User: What is the target?

Advisor: It is a DUF3297 domain-containing protein from Zavarzinia, or possibly one domain of it.

User: Here is the target: MSDSLPDRLSTNPKSPYYDEELLKRGIGIRFKGVEKTNVDEYCISEGWIRVAAGNARDRFGNPLTILLKGPVEPFLRDSQEG

And the starting minibinder, 91 residues long: DNGDIAYIINFAIALENLDPDDMESYEISKEQRREFIDALRELSRSMKSRKIRRIASRAIRKLRGGEATAKTLIADLTELIAEIAKANLQQ

Folding the sequences together gives this model.
Amino acid sequence: MSDSLPDRLSTNPKSPYYDEELLKRGIGIRFKGVEKTNVDEYCISEGWIRVAAGNARDRFGNPLTILLKGPVEPFLRDSQEG
Amino acid sequence: DNGDIAYIINFAIALENLDPDDMESYEISKEQRREFIDALRELSRSMKSRKIRRIASRAIRKLRGGEATAKTLIADLTELIAEIAKANLQQ
């Protein structure tokens, strides 16, 4: 019955916080009470998200992300019954 | 060089596309701060413009001093990009 989401979750397959099966269920993120899209990673206990900056890359060829600090509330989309 | 200029432009665009509330939540990571300072230093060396060097130094000081916000970075980067464009047009 418990739908606990992890404290930290990443969409990067090389991250130790990657969880393919959980990501397949569809994860929504509320940040400071507003649902955000293009979230690459979140951490509840540290209070941040990383959002993708379109298709831009950093100097190492990784996706350019922007770190936003604030309260994070992830949720499973498939737990909503119509 | 052109890679550093493109990175600076893309970073400025990313910050400008943030909602106002998200701009207040922005915090540069230690890795991005170092990467950005390095890019500004390389730009300052390659361009030889006194004005470009002054703008880059101002942005670096804010980044090192922990005073860099989204708004201050956008302002400094916008001014820097305009000066780079002017320098390129005068060649």

Where do they meet?

Advisor: The target's strands offer hydrophobic Phe31, Ile66 and Leu68, bordered by Lys32, Lys36 and Lys69, while a loop presents Asp58, Arg59 and Phe60. All structures and binding outcomes here are computed predictions, not measurements.

User: In the binder, do phenylalanine in place of Ala14 and glutamine in place of Glu27 cost us any binding?

Advisor: Yes, predicted binding drops. Phe14, in helix 1, still touches the target's Ile66 and adds Ala53, while loop residue Gln27 keeps the old contacts. However, binder Leu18 leaves the target's Ile66, perhaps displaced by the ring.

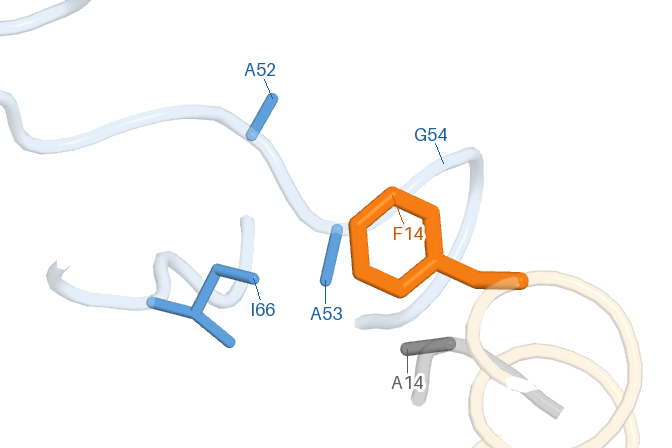
Phenylalanine in place of Ala14 near target Ala53 and Ile66, with the old side chain gray, the new orange and target residues blue. These views use one predicted model apiece and draw its polar contacts as dashes; the discussion ignores those that don't recur across predictions.

User: Will tryptophan in place of Tyr7 and leucine in place of Asp22 engage the target more strongly?

Advisor: No, far less strongly in the prediction, with no reliable placement of the binder. Tyr7, in helix 1, normally rests on the target's Asp58 and Arg59, and Asp22, in helix 2, pairs with its Lys36. Added bulk or lost charge could be responsible.

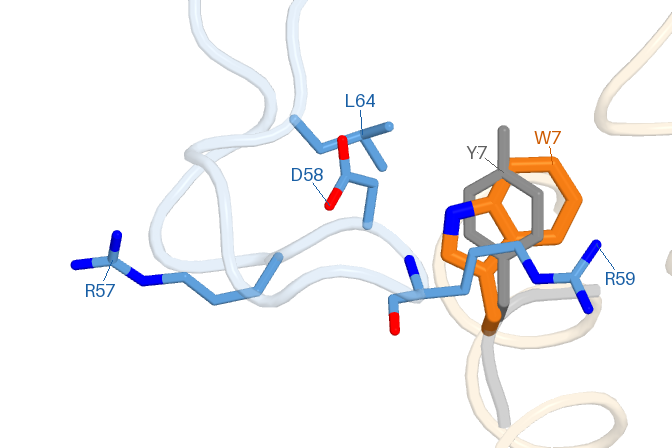
Tryptophan in place of Tyr7, near target Asp58 and Arg59.

User: Are leucine in place of Asp4 and asparagine in place of Gln32 bad news?

Advisor: No, predicted binding is about the same, so the start remains the baseline. Leu4, in helix 1, trades a salt bridge to the target's Arg59 for packing, and binder Glu42 takes over the bridge. Asn32, in helix 3, retains the hydrogen bond to the target's Thr65 backbone.

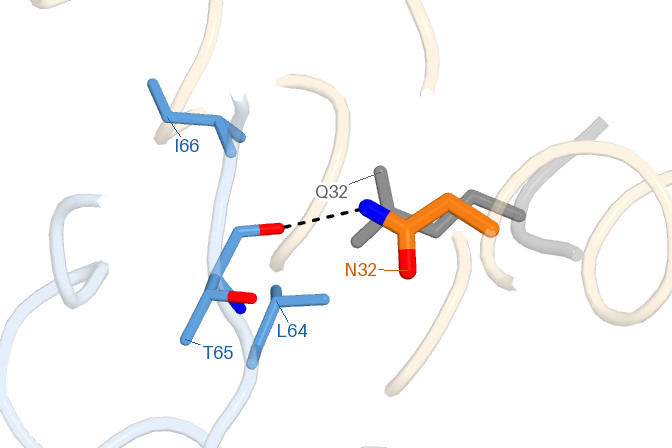
Asparagine in place of Gln32, near target Thr65.

User: Do arginine in place of Tyr7 and isoleucine in place of Glu35 help or hurt?

Advisor: They hurt predicted binding. Arg7 still lies along the target's loop but brings positive charge beside its Arg59, which loses its bridge to binder Asp4. Ile35, in helix 3, gives up contact with the target's Phe60.

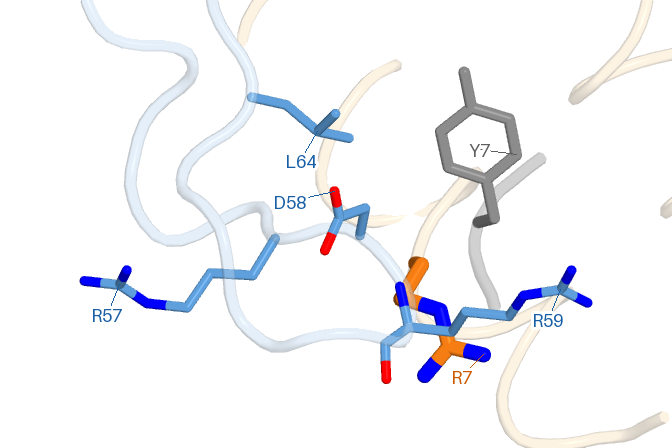
Arginine in place of Tyr7, near target Arg57, Asp58 and Arg59.

User: Is there a cost to leucine in place of Phe36 and lysine in place of Arg41?

Advisor: No, predicted binding improves, and this variant becomes the baseline. Neither helix 3 position steadily touches the target, before or after. Binder Asp22 gains a salt bridge to the target's Lys32, so the effect may be indirect.

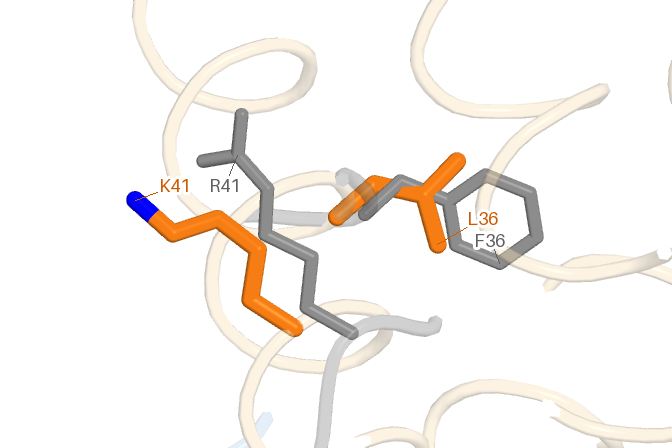
Leucine in place of Phe36 and lysine in place of Arg41, with no target residue close enough to draw.

User: Will glycine in place of Tyr7 and alanine in place of Ser25 strengthen binding?

Advisor: No, modelled binding weakens. Glycine has no side chain to lay against the target's Asp58 and Arg59. Ala25, in helix 2, stays against the target's Phe31 and Leu68 but loses the hydroxyl's hydrogen bonds to its Lys32 and Lys69.

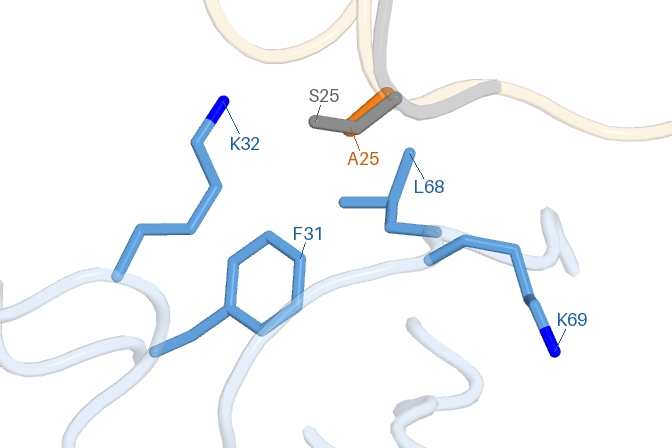
Alanine in place of Ser25, near target Phe31, Lys32, Leu68 and Lys69.

User: Are tryptophan in place of Asp22 and tyrosine in place of Glu35 bad news?

Advisor: Yes, predicted binding suffers badly, and no dependable complex emerges. Tryptophan cannot replace the aspartate's salt bridges to the target's Lys32 and Lys36, a plausible cause, though Tyr35 may contribute.

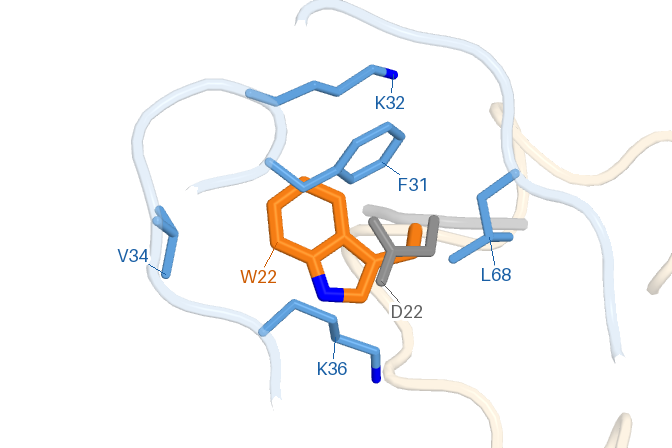
Tryptophan in place of Asp22, near target Lys32, Lys36 and Leu68.

User: Do glutamate in place of Tyr7 and glutamine in place of Ser25 help or hurt?

Advisor: They hurt greatly in the prediction, leaving the binder's position uncertain. Glu7 might repel the target's Asp58, and Gln25 might not fit where serine meets the target's Phe31 and Leu68.

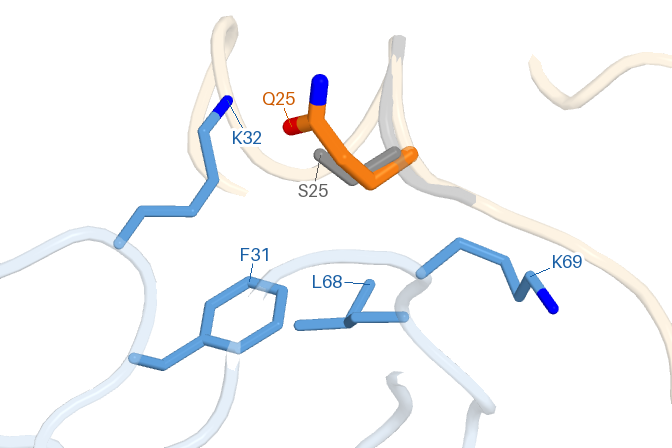
Glutamine in place of Ser25, near target Phe31 and Leu68.

User: Do valine in place of Leu15 and histidine in place of Glu35 cost us anything?

Advisor: Yes, much of the predicted binding is lost, with no trustworthy arrangement to inspect. In the baseline, Leu15 in helix 1 only grazes the target's Ile66, and Glu35 meets its Phe60. Those contacts don't explain so large a loss.

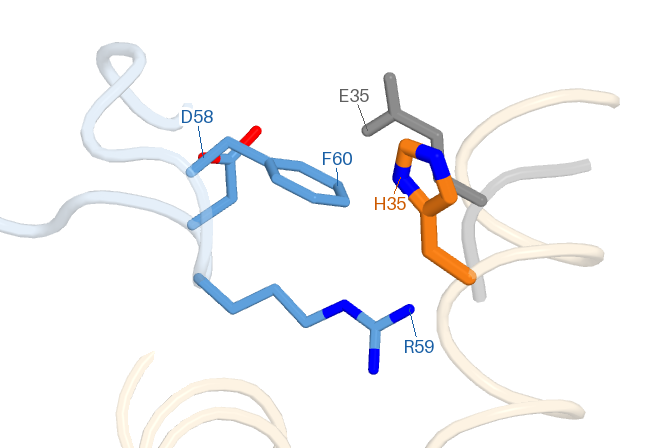
Histidine in place of Glu35, near target Asp58, Arg59 and Phe60.

User: Will phenylalanine in place of Tyr26 and valine in place of Ile55 give a stronger hold?

Advisor: Yes, a stronger one is predicted, and both join the baseline. Loop residue Phe26 stays on the target's Ile66, which binder Leu15 now also packs against. Dropping the hydroxyl may suit this hydrophobic patch, though Val55, off the interface in helix 4, could act indirectly.

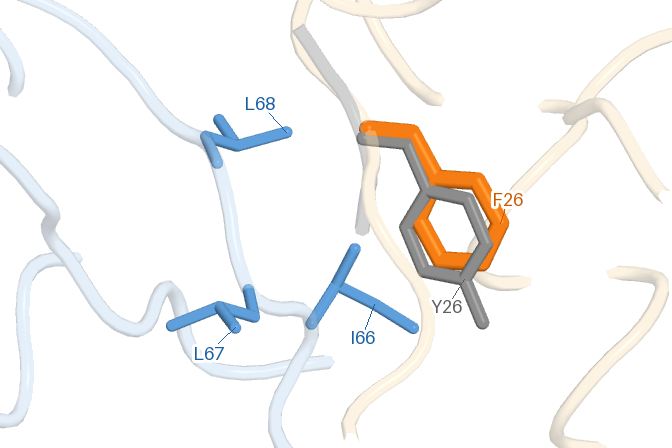
Phenylalanine in place of Tyr26, near target Ile66.

User: Are phenylalanine in place of Tyr7 and alanine in place of Ser25 bad news?

Advisor: No, the prediction is neutral, and the baseline stays. Phe7 preserves the packing on the target's Asp58 and Arg59, while Ala25 again loses the hydroxyl's bonds. This suggests the earlier loss with Gly7 and Ala25 comes mainly from removing the ring.

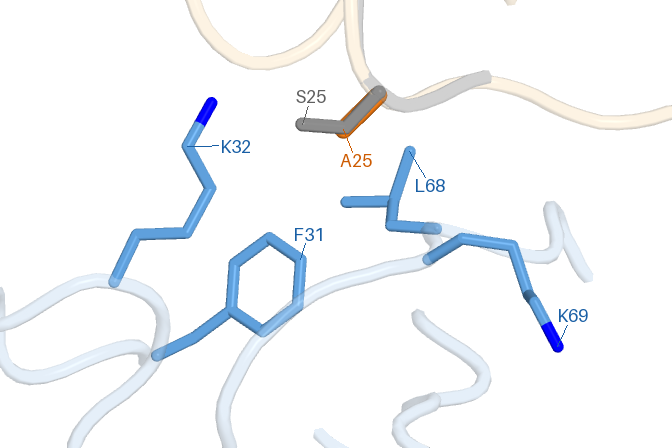
Alanine in place of Ser25, near target Lys32 and Lys69.

User: Do alanine in place of Asp4 and serine in place of Ala39 help or hurt?

Advisor: They help predicted binding and are carried forward. Ala4 surrenders the salt bridge with the target's Arg59 to binder Glu42, while Ser39, in helix 3, hydrogen-bonds to that arginine where alanine only packed. The same bridge swap accompanies the neutral Leu4 variant, so the hydrogen bond may be the difference.

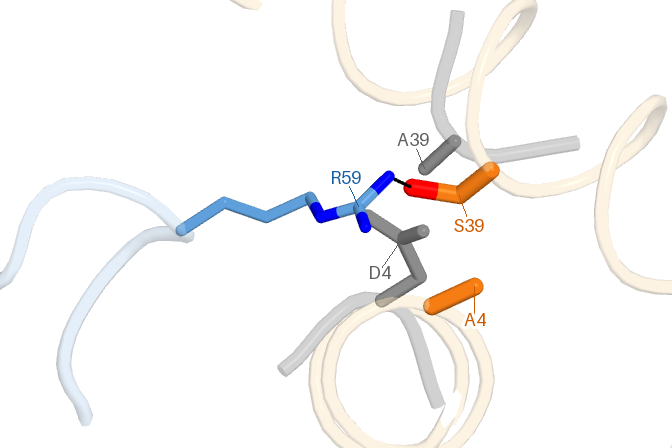
Serine in place of Ala39 and alanine in place of Asp4, near target Arg59.

User: Do we lose binding with threonine in place of Ser29 and glutamine in place of Glu35?

Advisor: No, computed binding rises, making this the baseline. Loop residue Thr29 gains contact with the target's Leu67. Gln35 removes a negative charge beside the target's Asp58 and hydrogen-bonds to that residue and the Arg59 backbone, while still touching Phe60. Either change could account for the gain.

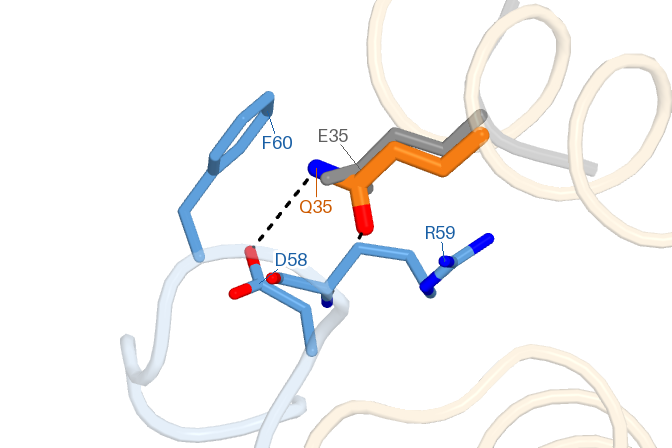
Glutamine in place of Glu35, near target Asp58, Arg59 and Phe60.

User: Will glycine in place of Tyr7 and aspartate in place of Glu42 engage the target more strongly?

Advisor: No, weaker binding is expected. Asp42, in helix 3, keeps the bridge to the target's Arg59, but Gly7 hardly reaches that loop, which again points to the missing ring.

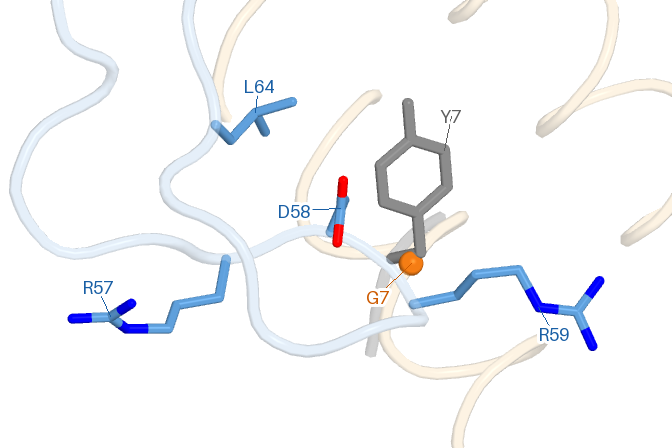
Glycine in place of Tyr7, near target Asp58 and Arg59.

User: Are phenylalanine in place of Leu15 and isoleucine in place of Leu18 bad news?

Advisor: Yes, modelled binding suffers. Loop residue Ile18 keeps the target's Ile66 and Leu68 and adds Val51, but Phe15 loses its hold on Ile66. The ring may fit poorly there.

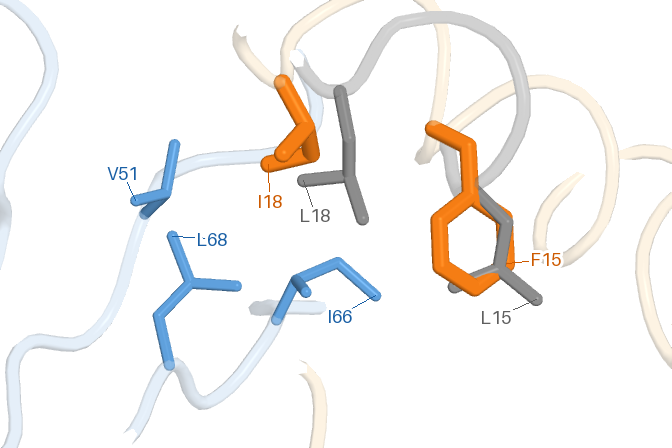
Isoleucine in place of Leu18 and phenylalanine in place of Leu15, near target Val51, Ile66 and Leu68.

User: Do glycine in place of Tyr7 and asparagine in place of Gln35 help or hurt?

Advisor: They hurt, by prediction. The ring's packing disappears, and Asn35 keeps only the target's Phe60, apparently too short to bond with its Asp58 and Arg59.

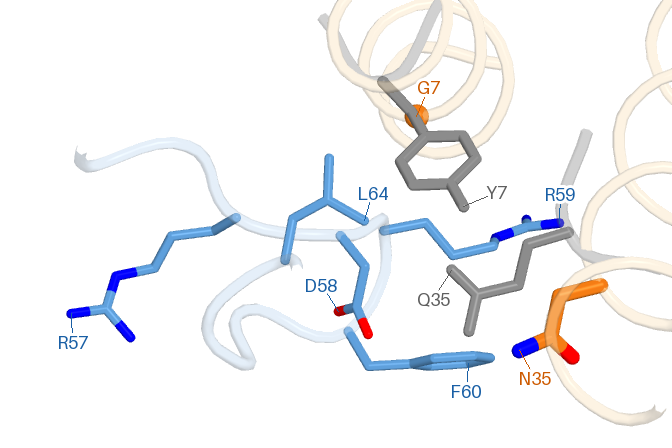
Asparagine in place of Gln35 and glycine in place of Tyr7, near target Asp58, Arg59 and Phe60.

User: Is there a cost to proline in place of Glu31 and phenylalanine in place of Glu42?

Advisor: Yes, predicted binding falls. Phe42 forfeits the salt bridge to the target's Arg59, and Pro31 loses a faint contact with its Phe60. Binder Gln35 also leaves the target's Asp58, perhaps because proline disturbs helix 3.

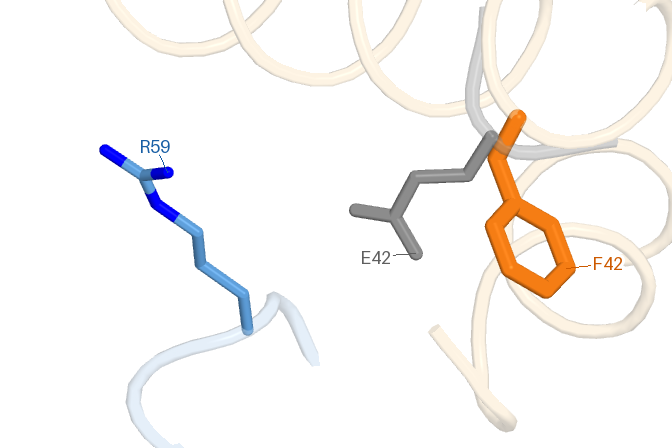
Phenylalanine in place of Glu42, near target Arg59.

User: Will aspartate in place of Tyr7 and glutamate in place of Asp38 tighten binding?

Advisor: No, it is predicted to be far weaker. Asp7 exchanges ring packing for a salt bridge to the target's Arg59, and Glu38, in helix 3, loses a glancing contact with that arginine. Binder Gln35 also parts from the target's Asp58.

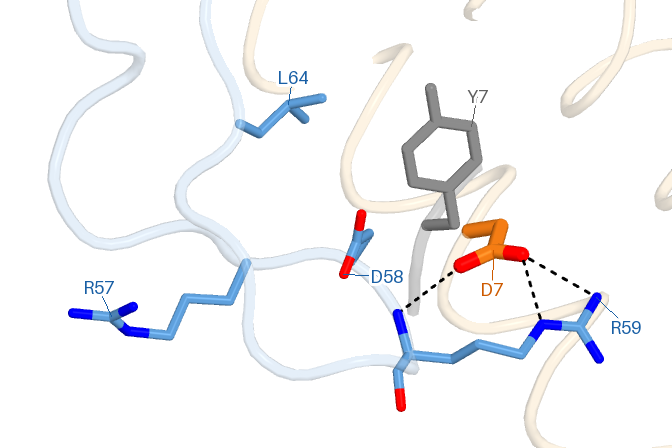
Aspartate in place of Tyr7, near target Asp58 and Arg59.

User: Are aspartate in place of Tyr7 and methionine in place of Phe26 bad news?

Advisor: Yes, computed binding drops sharply. Met26 still meets the target's Ile66 and Asp7 again bridges to its Arg59, but binder Asn10, Phe11 and Leu15 all lose packing. Both Asp7 variants suggest that a salt bridge cannot substitute for the ring.

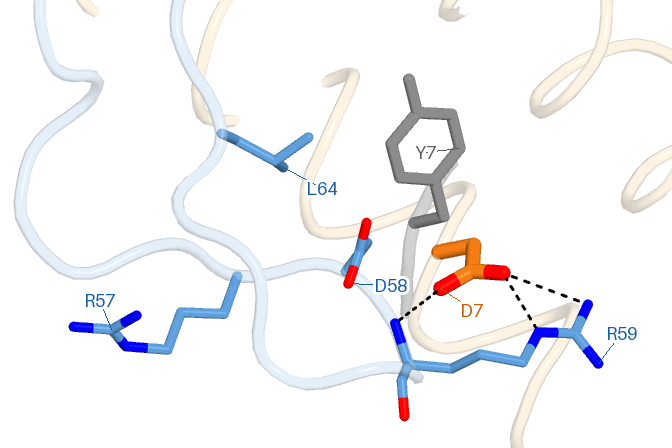
Aspartate in place of Tyr7, near target Arg59 and Leu64.

User: Which design comes out best?

Advisor: The baseline carrying Ala4, Phe26, Thr29, Gln35, Leu36, Ser39, Lys41 and Val55. It is predicted to bind far better than the start, with a confidently modelled interface.

Its sequence is: DNGAIAYIINFAIALENLDPDDMESFEITKEQRRQLIDSLKELSRSMKSRKIRRVASRAIRKLRGGEATAKTLIADLTELIAEIAKANLQQ

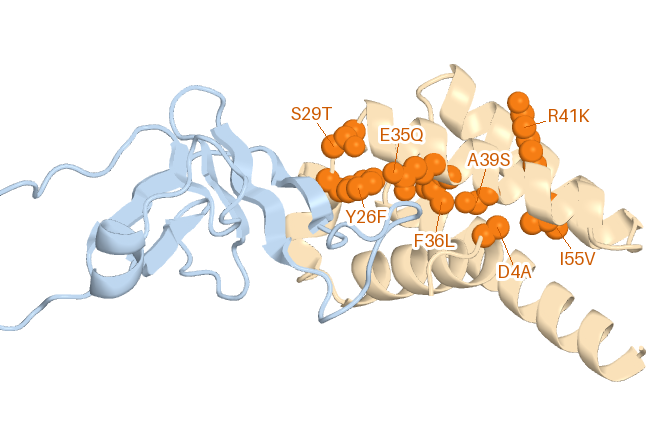
The final complex, with the target pale blue, the binder pale orange and side chains that differ from the start as orange spheres.

User: What does this target want from a binder?

Advisor: The predictions favor hydrophobic cover for the target's Ile66 and Leu68, supplied by binder Ala14, Leu15, Leu18 and Phe26. Nearby, binder Asp19 and Asp22 pair with target lysines, while Glu27 and a small residue at 25 make backbone hydrogen bonds to the target's strand.

At the target's Asp58 and Arg59, they favor a binder with tyrosine or phenylalanine at 7, glutamine at 35, serine at 39 and an acid at 42.

Because the changes come in pairs, individual preferences are inferences. With that caution, the predictions favor avoiding glycine, charge or tryptophan at binder position 7, extra bulk at 14, 15 or 25, and hydrophobic replacements for the acids at 22 and 42.